Side-chain choices for a minibinder against bacterial tRNA-specific adenosine deaminase

A hydrophobic patch bordered by charges poses a double problem: a binder must cover the nonpolar surface while keeping polar groups paired or wet. This site on bacterial tRNA-specific adenosine deaminase presented that problem to a 75-residue helical minibinder. All structures and binding effects were predicted from modelled interfaces, and none was measured.

Target: MPIGAVVLSPDGTPLASARNAREELGDPTAHAEILALRAASKIYGDGWRLEGCTLAVTLEPCTMCAGALVMARVAKVVFGAWEPKTGAVGSLWDVVRDRRLSHRAEVVGGVLEAECAALLEDFFHGQRGNRTG

Starting binder: SKSFKEEFEAKLEEAEKNIVFGYKILKRKPKKKGKDKDKKDKKELEKEFYVPIMKYVIMIVKYEEELEKEEEEED

The binder's first helix lay against a target loop running from S9 to P14, while its second crossed the neighbouring strands. Each round altered the template, meaning the best design so far. Changes came in groups, so individual explanations are inferences.

Round 1. V20I/K40R/Y50H/V57L gave a binder predicted to bind more strongly than the start. Binder L57 kept valine's contacts with target G4, A5, V6, A56 and T58 and added target V57, suggesting that leucine filled this nonpolar patch better. Binder H50 retained tyrosine's hydrogen bond to target K76, while I20 and R40 contributed little contact. This became the template.

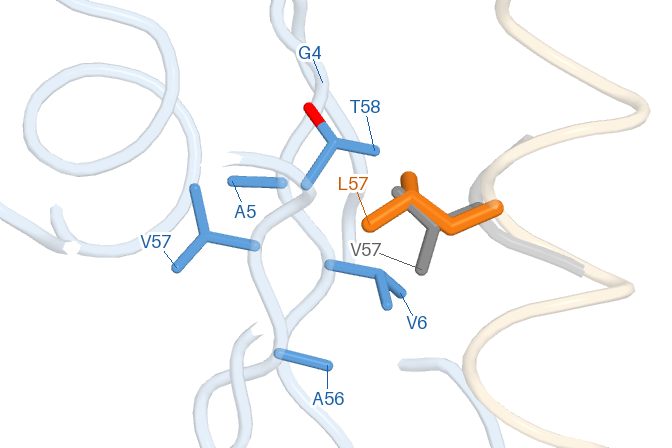
V57L near target G4, V6, A56, V57 and T58, with the old side chain gray, the new one orange and target residues blue. The close-ups each come from a single predicted structure, whose polar contacts are dashed; the text goes by what most predictions agree on, which may be fewer bonds.

Round 2. In predicted binding, the I19V/Y23N/Y56N/I58Y variant fell far short of the template. Shortening binder residue 19 lost target L8 and G12, and N56 lost target V6 and P14. Binder N23 kept only target G12, giving up tyrosine's wider loop coverage and its hydrogen bond to target T54. The smaller side chains probably left too much surface uncovered.

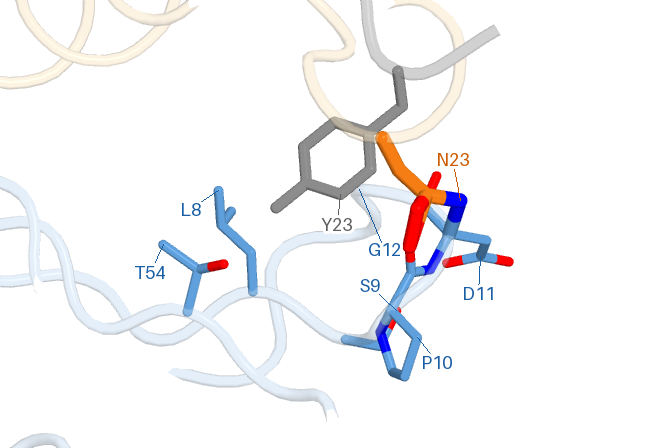
Y23N near target P10, D11, G12 and T54.

Round 3. Adding E16W/K55R/L57I/E65V was predicted to weaken binding. Binder R55 gained a salt bridge to target E115, but I57 lost target V57 and I19 lost target L8. Isoleucine branches closer to the backbone than leucine and may have fitted less well.

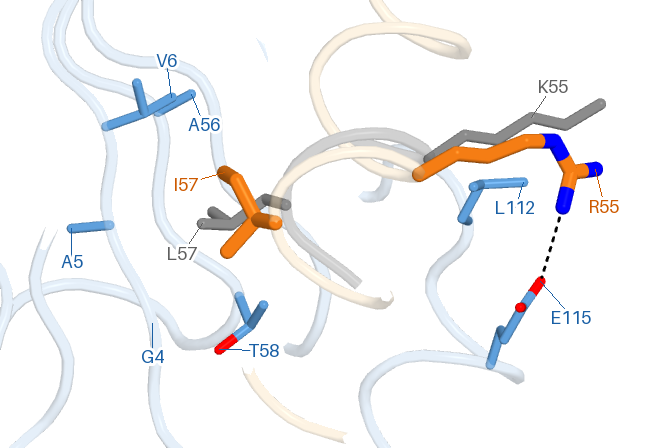
L57I and K55R with target V6, A56, T58, L112 and E115.

Round 4. In the E46R/F49E/V51R variant, the binder's modelled hold was stronger. Binder E46 had faced the like charge of target E106, whereas R46 formed a salt bridge with it, a plausible source of the gain. Binder R51 packed against target L112 as valine had, and residue 49 lost only a marginal contact. All three changes were carried forward.

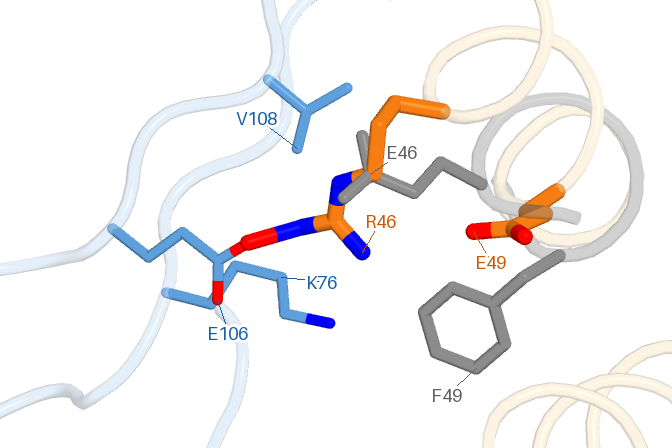
E46R and F49E with target K76, E106 and V108.

Round 5. With K47A/M54F/Y56S/I58Y, predicted affinity fell sharply, and the binder could not be placed reliably. Binder M54 had nestled among target V57, T58, V78, F79, V111, L112 and C116. A rigid ring may not have fitted there, although the other changes also altered contacting residues.

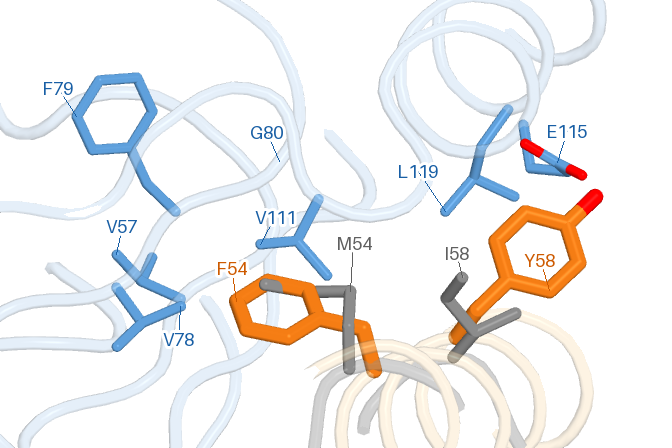
M54F and I58Y with target V78, F79, V111, E115 and L119.

Round 6. E16D/I20V/E64V/E68Q was predicted to bind far more weakly than the template. Neutral binder Q68 lost the salt bridge to target R19, although V64 still packed against that arginine. Binder D16 only grazed target P14, and I19 and Y23 shed contacts, suggesting that the first helix had loosened too.

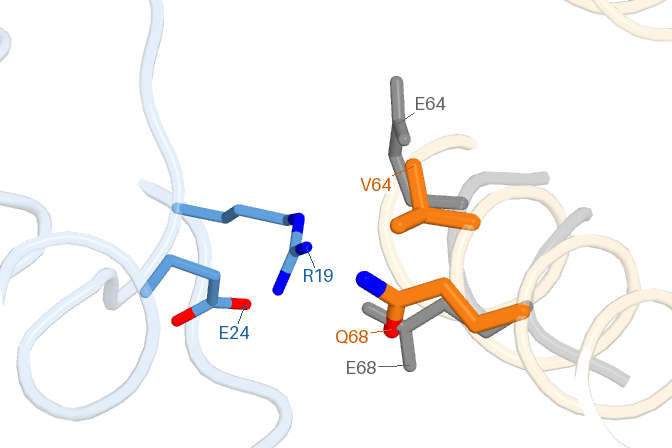
E68Q and E64V with target R19 and E24.

Round 7. The I20V/R46H/K47E/E65S variant underperformed the template in predicted binding. Binder H46 lost the salt bridge to target E106, E47 largely withdrew from target G110 and V111, and S65 left target P2. Several small losses at the edges may have added up.

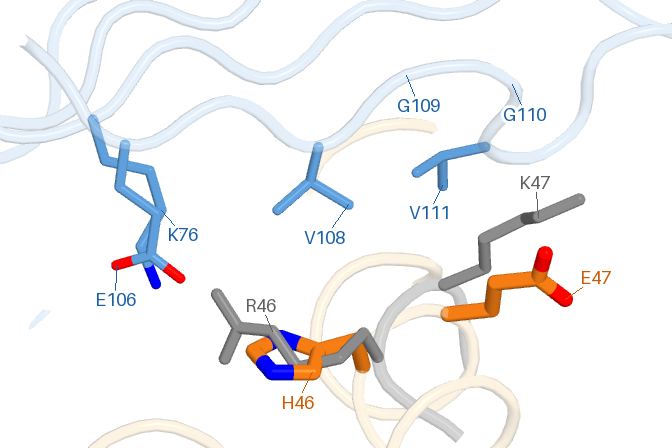
K47E and R46H with target E106, V108, G110 and V111.

Round 8. Introducing E16W/I53L/L57Y/E68L was expected to make binding much weaker, and no dependable pose emerged. Binder L57 had lain against small target residues, including G4 and A5, where tyrosine was probably too bulky. Binder L68 also could not preserve the charge pairing with target R19.

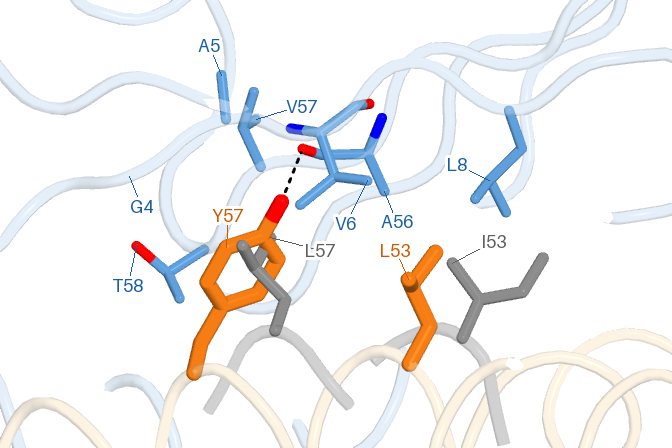
L57Y and I53L with target G4, A5, V6, L8 and A56.

Round 9. In the R46K/L57K/E65D/E68Q variant, the predicted hold was far weaker and the binding position uncertain. Lysine at binder position 57 would have brought a charge into a nonpolar patch, where shedding water is costly. The acid at binder position 68 was also gone.

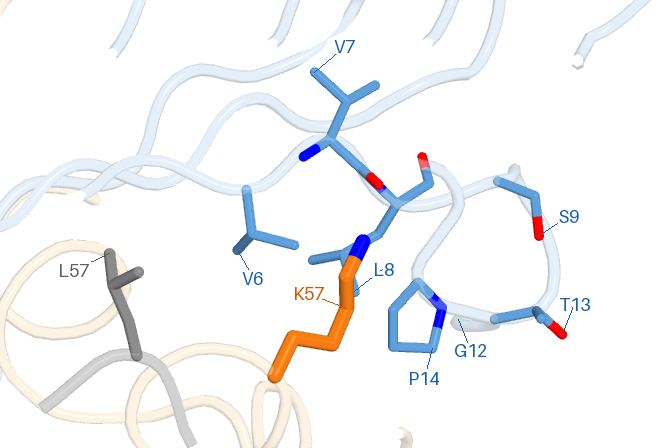
L57K, laid onto the earlier design's pose, with target V6, L8 and P14.

Round 10. With L26I/H50N/M54T/Y56F, computed affinity dropped steeply, leaving no trustworthy pose. Threonine was probably too short to replace binder M54, and N50 may have covered target V78, V108 and V111 less well than histidine. The effect of removing the hydroxyl from binder Y56 could not be separated out.

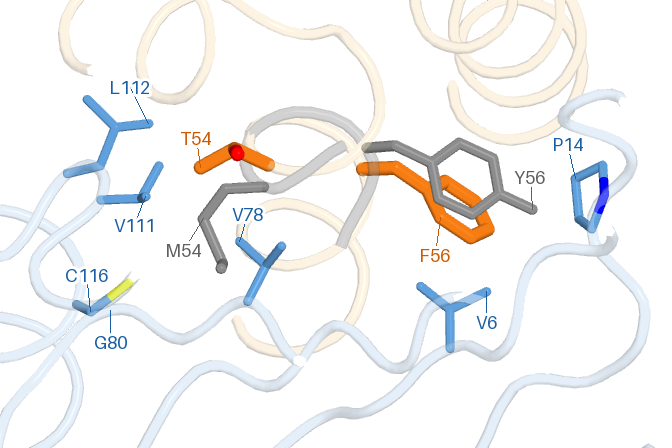
M54T and Y56F with target V6, P14, V78, V111 and L112.

Round 11. E16A/E44R/P52A/I60W was predicted to bind more strongly than the template. Binder I60 had only brushed target S17, whereas the broad W60 ring covered S17, A18 and R19. Binder A16 kept its contact with target P14. Neither R44 nor A52 made steady contact, though removing proline may have stabilized the helix. This variant became the template.

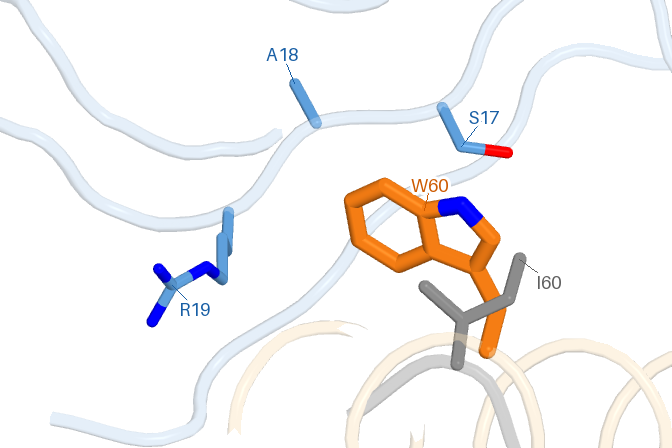
I60W with target S17, A18 and R19.

Round 12. The predicted binding of A16D/R51M/E64A lagged far behind the template's. Binder D16 lost target P14, I20 left target G12 and T13, and Y23 lost its hydrogen bond to target T54. As in round 6, aspartate at position 16 accompanied a looser first helix. Binder M51 also made only slight contact with target L112.

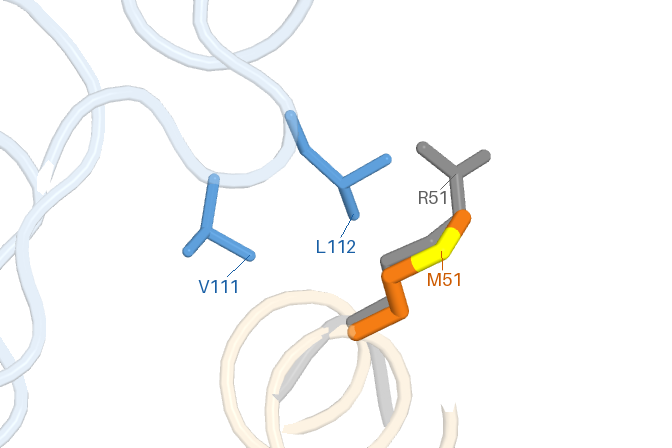
R51M with target V111 and L112.

Round 13. Adding I20V/I53M/E64H was predicted to leave binding about the same. Binder M53 reached beyond target L8 to T54, A56 and V78, but H64 only skimmed target R19, and R46 lost its salt bridge. Gains and losses may have cancelled, and the template was kept.

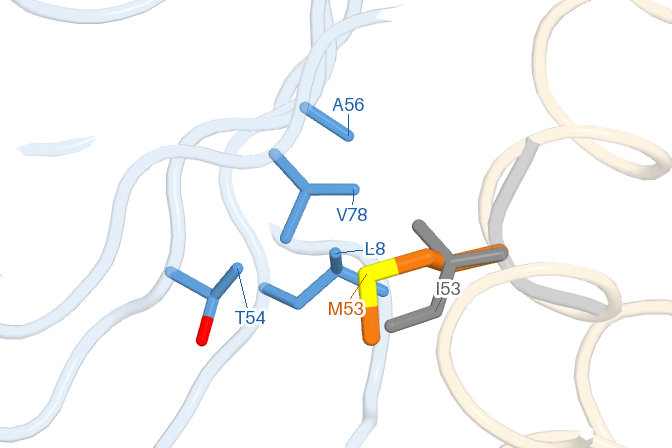
I53M with target L8, T54, A56 and V78.

Round 14. In the M54L/Y56I/I58D/W60F variant, the modelled hold was much weaker, with no reliable placement. Binder I58 had packed against target L112, E115 and C116, so aspartate would have put a charge beside both nonpolar surface and another acid. That confounded any verdict on the milder M54L.

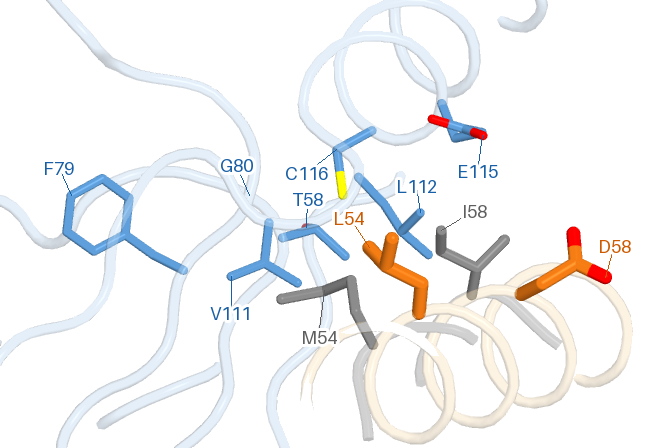
M54L and I58D, laid onto the earlier design's pose, with target V111, L112, E115 and C116.

Round 15. With M54R/Y56F/L57A/E65Q, predicted affinity fell heavily, and the pose was unresolved. The binder's two most widely contacting residues changed together: R54 probably buried a charge, while A57 would have left a gap over the target's strands.

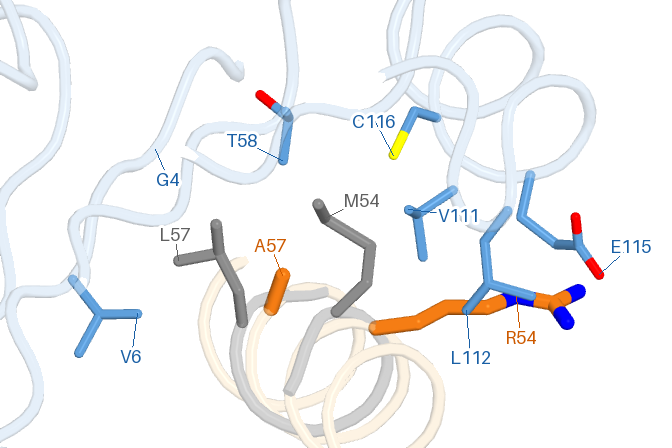
M54R and L57A, laid onto the earlier design's pose, with target G4, V6, T58, V111 and L112.

Round 16. R46T/K55M/Y56S/E68T was predicted to bind far more weakly, in a shifted pose. Binder T46 and T68 lost the salt bridges to target E106 and R19, respectively, and both S56 and A16 lost target P14. Binder M55 still packed against target L112, which apparently could not compensate.

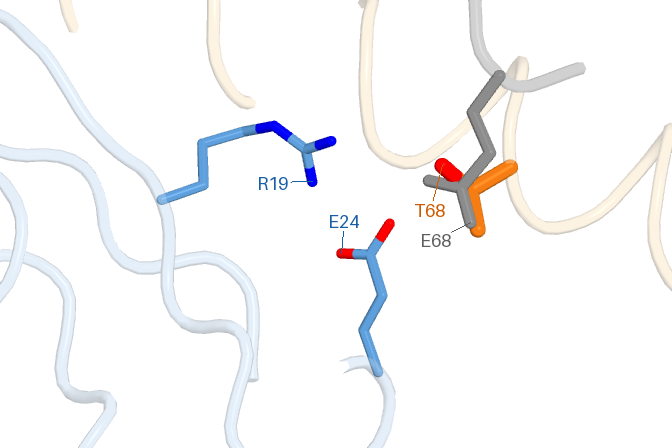
E68T with target R19 and E24.

Round 17. The Y23L/K27E/L57F/E64I variant greatly underperformed the template in predicted binding and had no credible pose. Binder L23 and E27 could not donate the side-chain hydrogen bonds previously made to target T54 and the P10 backbone. Binder F57, like tyrosine earlier, may have crowded its patch.

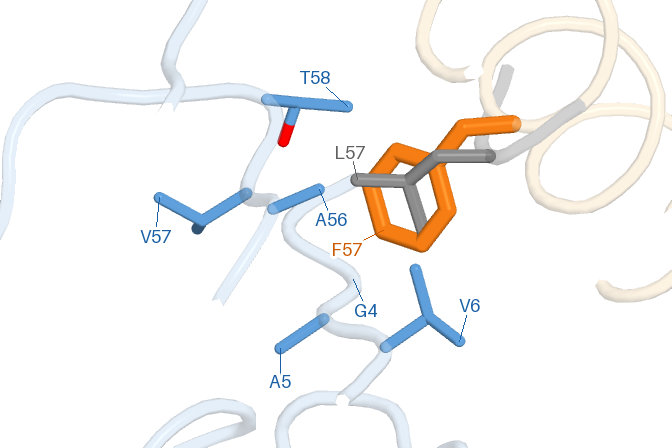
L57F with target G4, A5, V6, A56, V57 and T58.

Round 18. Adding R46E/W60Y/E65L was expected to make little difference to binding. Binder E46 lost the salt bridge to target E106, and Y60 covered target S17 and A18 but not R19. Binder L65 gained target F123, perhaps offsetting those losses. The template was retained.

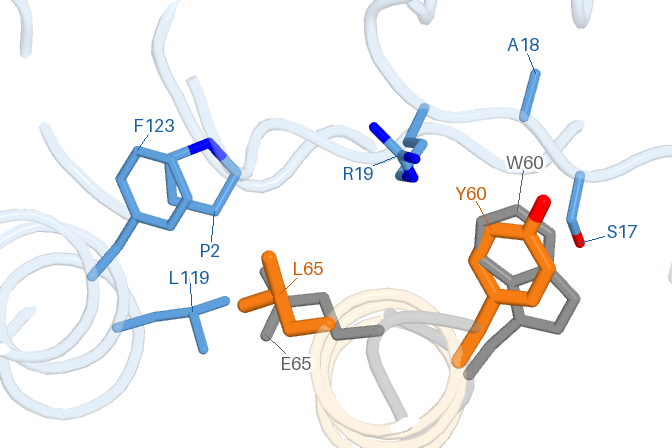
W60Y and E65L with target S17, A18, R19 and F123.

The best design was that of round 11, which combined the changes from rounds 1, 4 and 11. It had a confidently modelled interface and was predicted to bind far better than the start.

Final binder: SKSFKEEFEAKLEEAAKNIIFGYKILKRKPKKKGKDKDKRDKKRLRKEEHRAIMKYLIMWVKYEEELEKEEEEED

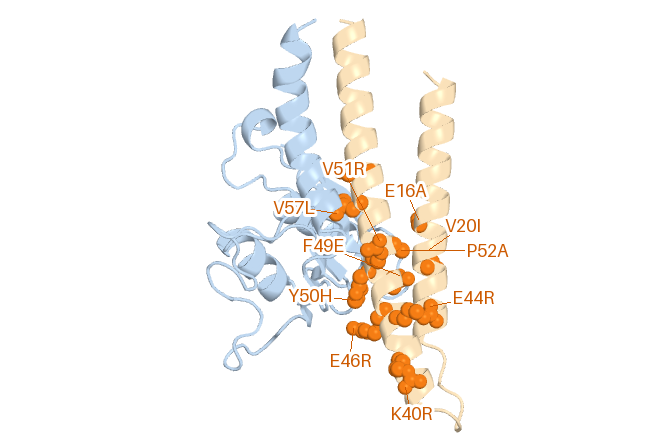
The final complex, with the target pale blue, the binder pale orange and side chains that differ from the start as orange spheres.

The predictions favored a closely fitted nonpolar core on the binder's second helix: flexible M54 among target V78, F79 and V111, L57 over target G4 to V6, and I58 against target L112 and C116. Variants with charges or aromatic rings at these positions, or with much smaller residues at 54 or 57, fared far worse, though always alongside other changes.

Around that core, they favored binder I19 against target L8, Y56 and a small A16 against target P14, and Y23 and K27 as hydrogen-bond donors to target T54 and P10. Aspartate at binder position 16 appeared best avoided. Binder H50 suited target K76, and a large aromatic at position 60 suited target S17 and A18.

At the rim, they favored an acidic binder residue 68 facing target R19, since every variant lacking it did far worse. Binder R46 complemented target E106, but that pairing could apparently be traded for packing elsewhere.